# Mutational analysis of a nanobody designed against PilT

The target is the twitching motility protein PilT from the PVC group.

Target sequence: MTAKRFFDTNVVIYAYDDSEPTKQAVARSLLLNAAATATGVISTQVLGEFFHATVVRRSLLTVANARTALRALSRLHVATIPPSLVERAVDLHERFQLRYWDALIIATAKHEGCDEVLSEDLNHGQNYDGVRVTNPFVIVSDASHTP

Starting nanobody (the binder), numbered sequentially: QVQLQESGGGLVQAGGSLRLSCAASGGTFSDYNMAWFRQAPGKAREFAAGITDDGDLTDYEDSVKGRFTISRDNAKNTMYLQMNSLKPEDTAVYYCAADEFAVLNSFRKPSNWAYWGKGTQVTVSS

Predicted starting complex, target first:
């Protein structure tokens, strides 16, 4: 049995970002493992943010390619967000001084029984209400920084 | 964990046709985007054709466009490559590849494909 891990939107975006080939390889490996072992969790928030970031803001994907990606991502465990998770996110926003949308990521991960959130944007090693944040790119970033 | 087996390779005269098959086992075939890559002796592996998991989108390398047709039959867990008007420069080992997360604009890079078959030789004689 393998512990479940929640994927924050930025990690998922890297899997589709050709401009960051080293981080792309890491993100793709994590997604492939998560799919193969049924341990990956995302949410409807992650799906929506993924579409907006890749198609609307950054033009990384066409709508057609984004639909292909969303179909694949939707085969992971996808949490929906009821009003009670919004209320928990507000509590986390106040307690930890998190941006609301980050607090909702943490609240959803905890609700789904994830001990870990994979994210570049949240502080690596932080624990938010029993959910640990891991930046999977820390070692990769150090390696790519060699002079 | 999908396993891929190519078949249908062989020797053919220029101008002839071959149909390659890639049979998949050990997973849910309809979850996977599929592609054909080819590798001539001493050359890098290069993209030939790709198809999305639902069969809706396809892409072809320019040198094969109009001559090769990729297709899939999800009920039979099989992808095909119909190769017409074959040329000596089409001589290569042809590999099928599968990946759940690849999208059309990333199909052309071998590093974007998680699972590979062992290859089937296609030889086109002049």
């Amino acid at each position: 049995m393998t512990a479940k891990r929640f994927f924050d939107t930025n990690v998922v975006i890297y899997a589709y970002d050709d401009s960051e080939p080293t981080k792309q390889a890491v993100a793709r490996s994590l997604l492939l493992n998560a799919a193969a072992t049924a341990t990956g969790v995302i949410s409807t928030q992650v799906l929506g943010e993924f579409f907006h970031a890749t198609v609307v803001r950054r033009s990384l994907l066409t709508v057609a390619n984004a639909r292909t990606a969303l179909r694949a991502l939707s085969r992971l465990h996808v949490a929906t967000i009821p009003p009670s998770l919004v209320e928990r996110a507000v509590d986390l926003h106040e307690r930890f001084q998190l941006r609301y949308w980050d607090a909702l990521i943490i609240a959803t991960a905890k609700h789904e029984g994830c001990d870990e959130v994979l994210s570049e944007d949240l502080n690596h090693g932080q624990n938010y209400d029993g959910v640990r944040v891991t930046n999977p790119f820390v070692i990769v970033s150090d390696a790519s920084h060699t002079p | 964990q999908v396993q891929l087996q190519e078949s249908g390779g062989g020797l053919v005269q220029a101008g002839g046709s071959l149909r390659l098959s890639c049979a998949a086992s050990g997973g849910t075939f309809s979850d996977y985007n599929m592609a054909w890559f080819r590798q001539a002796p001493g050359k890098a592996r290069e993209f030939a054709a790709g198809i999305t998991d639902d069969g809706d989108l396809t892409d072809y390398e320019d040198s094969v466009k109009g001559r090769f047709t990729i297709s899939r039959d999800n009920a039979k867990n099989t992808m095909y490559l119909q190769m017409n008007s074959l040329k000596p420069e089409d001589t290569a080992v042809y590999y099928c590849a599968a990946d759940e997360f690849a999208v059309l604009n990333s199909f052309r890079k071998p590093s974007n494909w998680a699972y590979w078959g062992k290859g089937t030789q296609v030889t086109v004689s002049s």

All structures and binding effects described here are computed predictions, and none is measured.

## 1. p.Asp53Tyr and p.Trp113Gln

For binding to the target, the binder mutations p.Asp53Tyr and p.Trp113Gln are together predicted to be very harmful. In the starting design, Asp53 in CDR2 forms salt bridges with target Arg71 and Arg75, while Trp113 in CDR3 only grazes target Arg28. A neutral tyrosine cannot keep those bridges, but the variant cannot be placed reliably on the target, so the cause is uncertain. The starting sequence remains the working design.

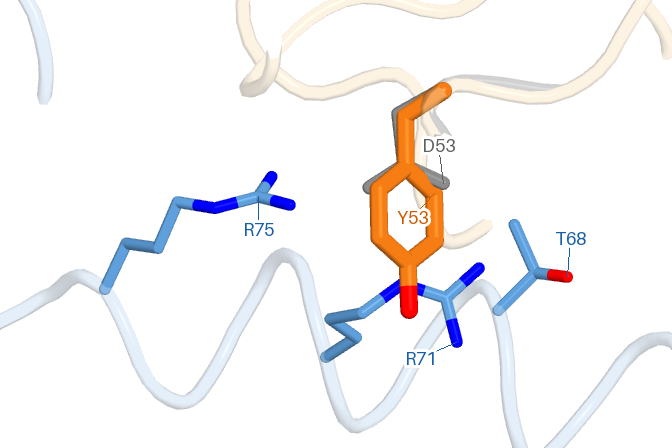
Mutation p.Asp53Tyr, overlaid on the earlier design's pose, is shown with the old side chain gray, the new one orange, and target Thr68, Arg71 and Arg75 blue. Throughout, dashed lines are the polar contacts of just the one model drawn; the text follows the consensus of the predictions, so the two can differ.

## 2. p.Glu100Pro

The predicted change in binding for p.Glu100Pro is a large increase. This CDR3 position gives up a salt bridge with target Arg75 and instead rests against target Leu32. The nonpolar ring suits a leucine neighbour, and proline's restricted backbone may also steady the loop. The variant becomes the working design.

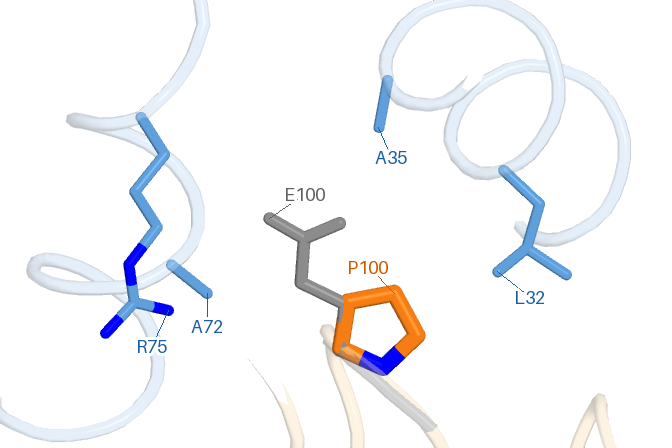
Mutation p.Glu100Pro is shown with target Leu32, Ala35, Ala72 and Arg75.

## 3. p.Asp53Gln

The p.Asp53Gln variant is predicted to bind much less strongly than the working design. Binder Asp53 pairs with target Arg71 and Arg75, whereas glutamine only brushes their helix. Binder Asp31, Asp54 and Val103 also lose contacts, although Asp56 gains a salt bridge with target Arg71. A negative charge placed between the two arginines appears important, and Asp53 is retained.

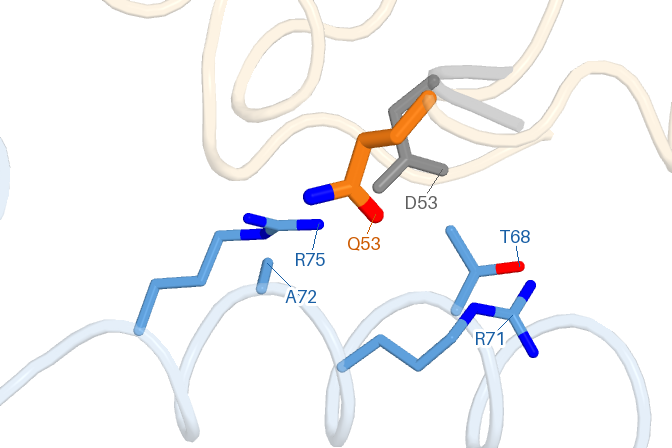
Mutation p.Asp53Gln is shown with target Thr68, Arg71, Ala72 and Arg75.

## 4. p.Asp31Gly

The expected effect of p.Asp31Gly on affinity is detrimental. Glycine at this CDR1 position keeps the backbone hydrogen bond to target Arg75 but loses the aspartate's packing and salt bridge with it. Either loss could contribute, as could a more flexible loop. The working design is unchanged.

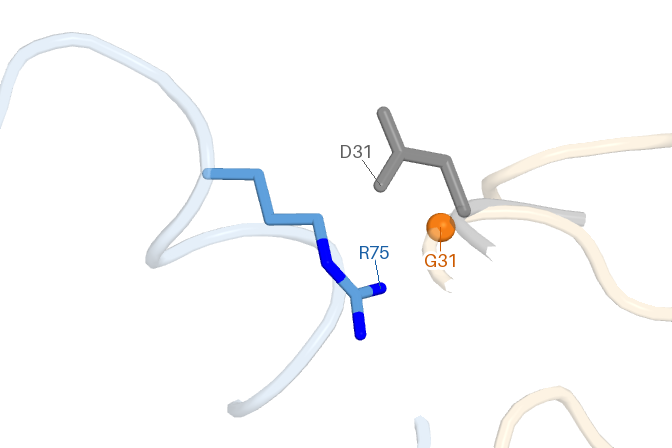
Mutation p.Asp31Gly is shown beside target Arg75.

## 5. p.Ala102Gln and p.Val103Leu

For binding, p.Ala102Gln with p.Val103Leu is computed to be very harmful. In CDR3, position 102 stays in marginal contact with target Arg28 and Thr68. Leu103 keeps valine's contacts with target Tyr16, Asn65, Thr68 and Ala69, and adds Leu61. However, binder Phe101 and Leu104 lose their backbone hydrogen bonds to target Tyr16 and Asn65, respectively, and Phe101 leaves target Leu73. The extra bulk may displace the loop, and neither mutation is kept.

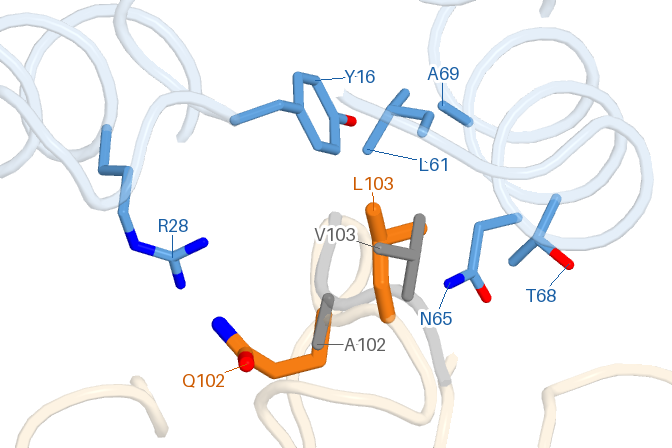
Mutations p.Val103Leu and p.Ala102Gln are shown with target Tyr16, Arg28, Leu61, Asn65, Thr68 and Ala69.

## 6. p.Asp54Trp and p.Asn112Thr

The modelled change in binding for p.Asp54Trp with p.Asn112Thr is negligible. Trp54 in CDR2 still lies against target Arg71 but forfeits the salt bridge, and Thr112 in CDR3 preserves the backbone hydrogen bond to target Arg28. Binder Asp56 now pairs with target Arg71, which may compensate, while binder Asn105 loses its hydrogen bond to the backbone of target Leu60. The working design stands.

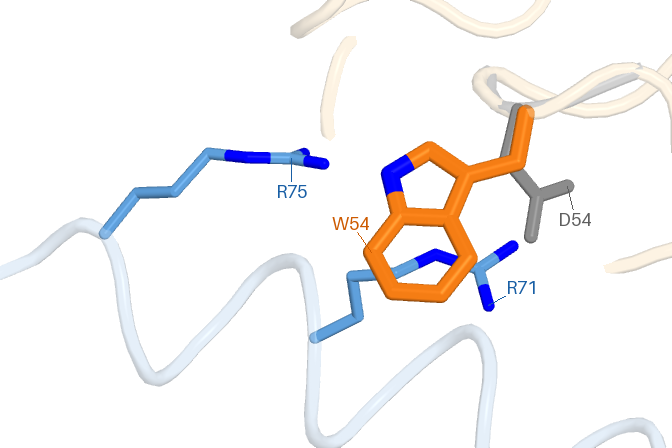
Mutation p.Asp54Trp is shown with target Arg71 and Arg75.

## 7. p.Ser111Leu and p.Trp113His

The variant carrying p.Ser111Leu and p.Trp113His is predicted to bind far less strongly than the working design. Both original CDR3 residues only skim target Arg28, and the variant yields no dependable model of the complex, so contacts do not explain the result. Variant 1 also replaces Trp113, which suggests that it may support the loop's shape, although neither variant isolates it. Both mutations are discarded.

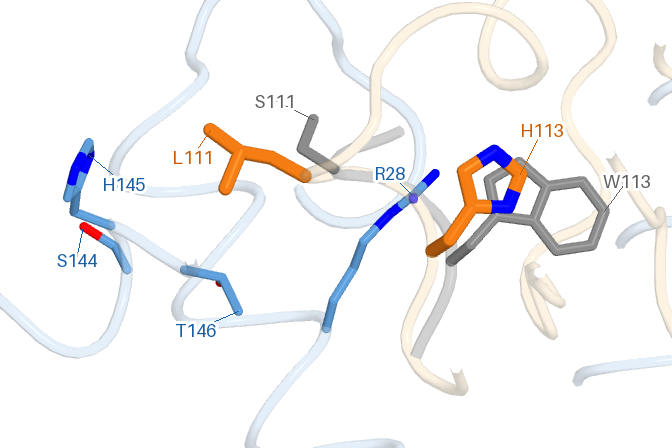
Mutations p.Ser111Leu and p.Trp113His are shown with target Arg28, Ser144, His145 and Thr146.

## 8. p.Asp31Tyr and p.Leu104Pro

The expected effect on affinity of p.Asp31Tyr with p.Leu104Pro is beneficial. Binder Tyr31 loses the salt bridge with target Arg75 but keeps the backbone hydrogen bond and, unlike glycine, the packing. Aromatic rings often sit favorably against arginine. In CDR3, Pro104, which has no backbone NH, trades a hydrogen bond to target Asn65 for packing against target Asn65 and Thr68. The two contributions cannot be separated, and both mutations enter the working design.

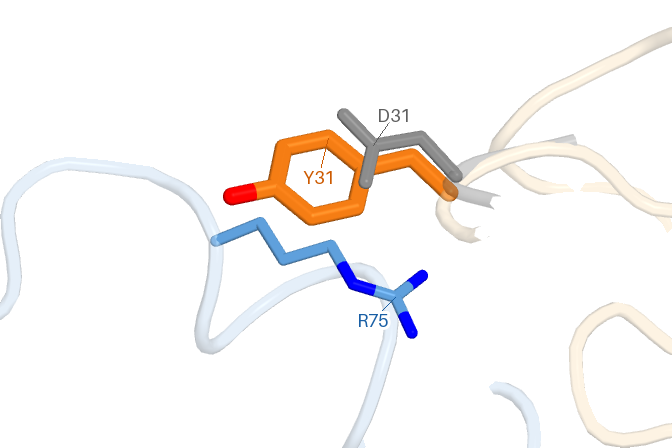
Mutation p.Asp31Tyr is shown beside target Arg75.

## 9. p.Asn33Gln, p.Ala102Val and p.Asn112Phe

For binding to the target, p.Asn33Gln, p.Ala102Val and p.Asn112Phe are jointly predicted to be beneficial. The longer Gln33 in CDR1 settles against target Thr68, which asparagine scarcely reaches. Binder Phe112 keeps the backbone hydrogen bond to target Arg28 and adds packing against target Gln24 and Arg28, while binder Val102 remains peripheral. The added contact surface plausibly explains the gain, though no single mutation can be credited. All three are carried forward.

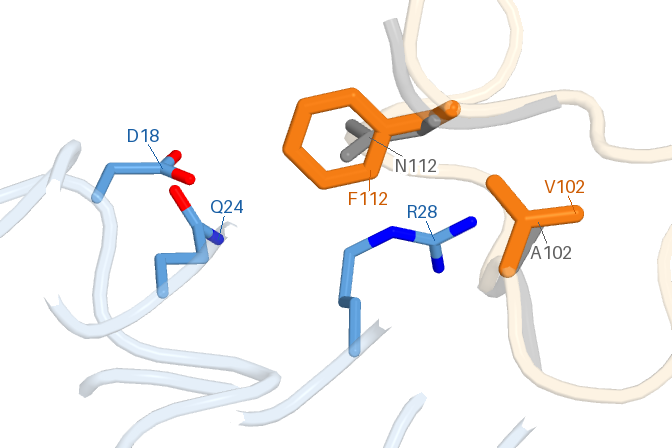
Mutations p.Asn112Phe and p.Ala102Val are shown with target Asp18, Gln24 and Arg28.

## 10. p.Tyr31Asn and p.Phe101Ala

The computed change in binding for p.Tyr31Asn with p.Phe101Ala is a large decrease. In the working design, Phe101 in CDR3 sits among target Leu31, Leu32, Ala35, Ala72 and Leu73, and binder Tyr31 lies against target Arg75. No reliable arrangement emerges for the variant. Removing the ring from that hydrophobic patch is a likely cause, but position 31 may contribute. Neither mutation is adopted.

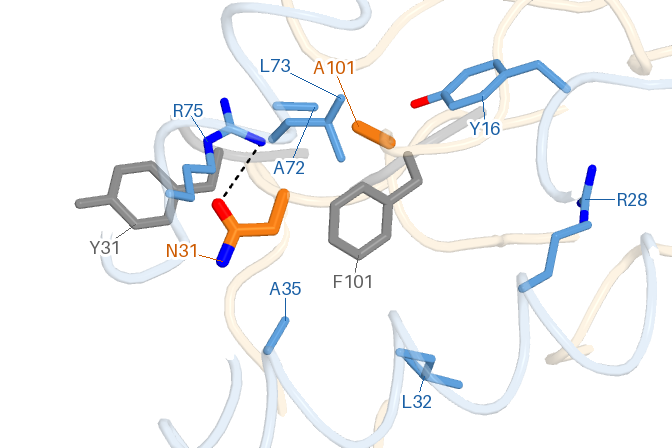
Mutations p.Phe101Ala and p.Tyr31Asn are shown with target Tyr16, Arg28, Leu32, Ala35, Ala72, Leu73 and Arg75.

## 11. p.Ser30Thr, p.Lys109Arg and p.Phe112Met

The variant with p.Ser30Thr, p.Lys109Arg and p.Phe112Met is predicted to bind about as strongly as the working design. Position 30 in CDR1 remains at the fringe of target Arg75. In CDR3, Met112 reproduces phenylalanine's contacts, and Arg109 keeps the salt bridge with target Asp18. New hydrogen bonds link binder Arg109, Ser106 and Asn105 to target Gln24, Asp18 and the Leu60 backbone, respectively. They bring no evident gain, perhaps because water competes for these groups, and the working design is retained.

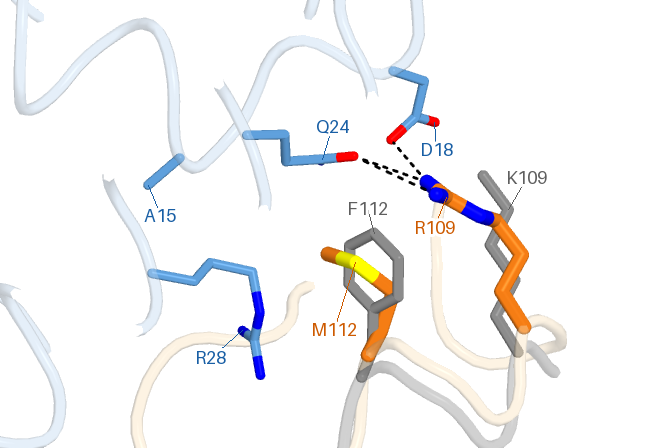
Mutations p.Phe112Met and p.Lys109Arg are shown with target Ala15, Asp18, Gln24 and Arg28.

## 12. p.Asn105Val

Essentially no effect on affinity is expected from p.Asn105Val. Both residues at this CDR3 position lie against target Asn65 and form a backbone hydrogen bond to it. The side-chain amide therefore seems dispensable, but the working design keeps Asn105.

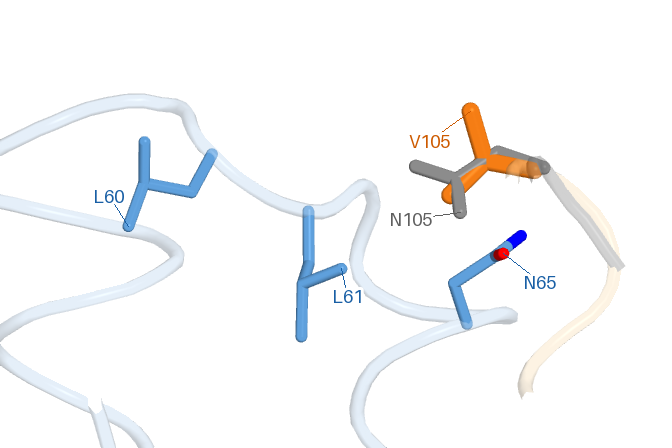
Mutation p.Asn105Val is shown with target Leu60, Leu61 and Asn65.

## 13. p.Phe112Leu

For binding, p.Phe112Leu is predicted to be inconsequential. Leucine loses contact with target Gln24 but maintains the packing and backbone hydrogen bond with target Arg28. Binder Ser106 and Lys109 meanwhile gain contacts with target Asp18. An aromatic ring appears unnecessary here, although Phe112 stays in the working design.

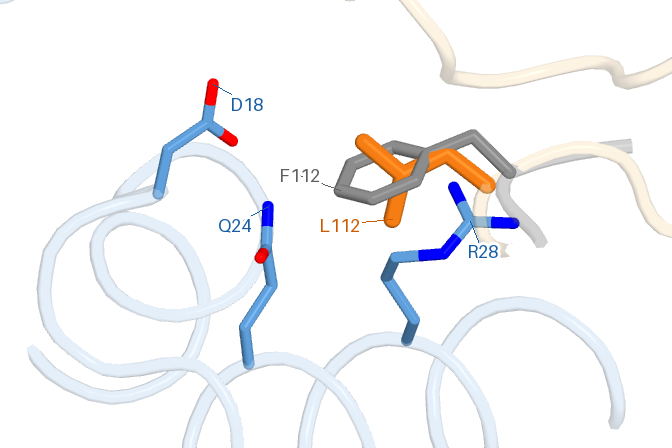
Mutation p.Phe112Leu is shown with target Asp18, Gln24 and Arg28.

## 14. p.Asp53Thr, p.Asp54Glu and p.Pro100Gly

The predicted change in binding for p.Asp53Thr, p.Asp54Glu and p.Pro100Gly together is a large decrease. Binder Thr53 loses the salt bridges with target Arg71 and Arg75, Glu54 shifts its bridge from the former to the latter, and Gly100 loses the packing against target Leu32. Binder Tyr31 and Gln33 also lose contacts, while Asp56 gains a bridge to target Arg71. The losses at positions 53 and 100 fit variants 3 and 2, but their shares are unknown. None of the mutations is kept.

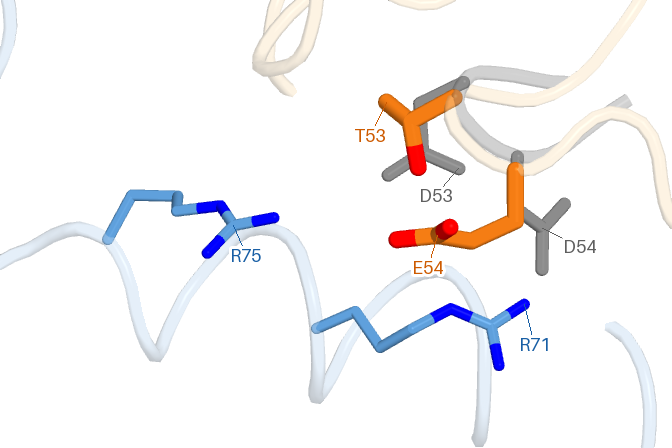
Mutations p.Asp53Thr and p.Asp54Glu are shown with target Arg71 and Arg75.

## 15. p.Asp53Trp

The expected effect of p.Asp53Trp on affinity is strongly detrimental. Tryptophan still lies against target Arg71 but cannot form the aspartate's salt bridges, and binder Gln33 and Asp54 lose their packing against target Thr68 and Arg71, respectively. Bulk apparently cannot replace charge here, and the working design is unchanged.

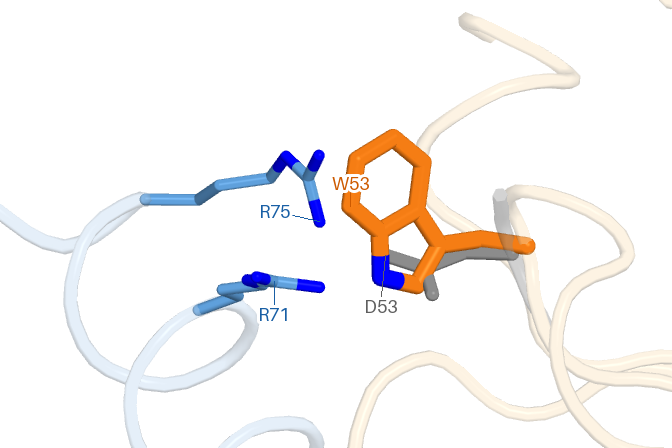
Mutation p.Asp53Trp is shown with target Arg71 and Arg75.

## Final design and target preferences

The best design is variant 9, which is predicted to bind far more strongly than the starting nanobody. It carries p.Asp31Tyr, p.Asn33Gln, p.Glu100Pro, p.Ala102Val, p.Leu104Pro and p.Asn112Phe, and its interface is modelled with confidence.

Final sequence: QVQLQESGGGLVQAGGSLRLSCAASGGTFSYYQMAWFRQAPGKAREFAAGITDDGDLTDYEDSVKGRFTISRDNAKNTMYLQMNSLKPEDTAVYYCAADPFVVPNSFRKPSFWAYWGKGTQVTVSS

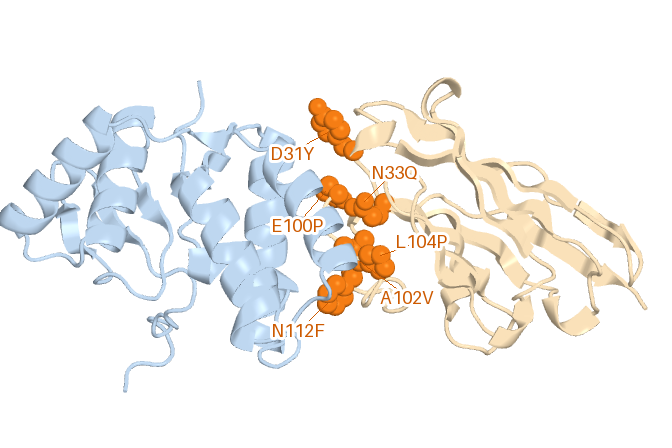
The final complex is shown with the target pale blue, the binder pale orange, and side chains that differ from the start as orange spheres.

The predictions favor a nonpolar CDR3 centre against the target's helices. Binder Phe101 covers the leucine and alanine patch, Pro100 meets target Leu32, and Val103 and Pro104 lie along target Asn65 and Thr68. Of the adopted mutations, only p.Glu100Pro shows its benefit in isolation.

Around this centre, the favored designs match the target's charges. Binder Asp53, facing target Arg71 and Arg75, is the clearest requirement, whereas the charge at position 54 seems replaceable. Binder Asp99 pairs with target Arg28 but is never varied, and either lysine or arginine at 109 pairs with target Asp18. Position 31 appears to need a side chain that packs against target Arg75, and position 112 accepts phenylalanine, methionine or leucine against target Arg28.

The predictions argue against neutral residues at 53, glycine at 31 and a return to glutamate at 100. With less certainty, because the mutations occur in combination, they also disfavor shrinking Phe101, enlarging Val103 and replacing Trp113.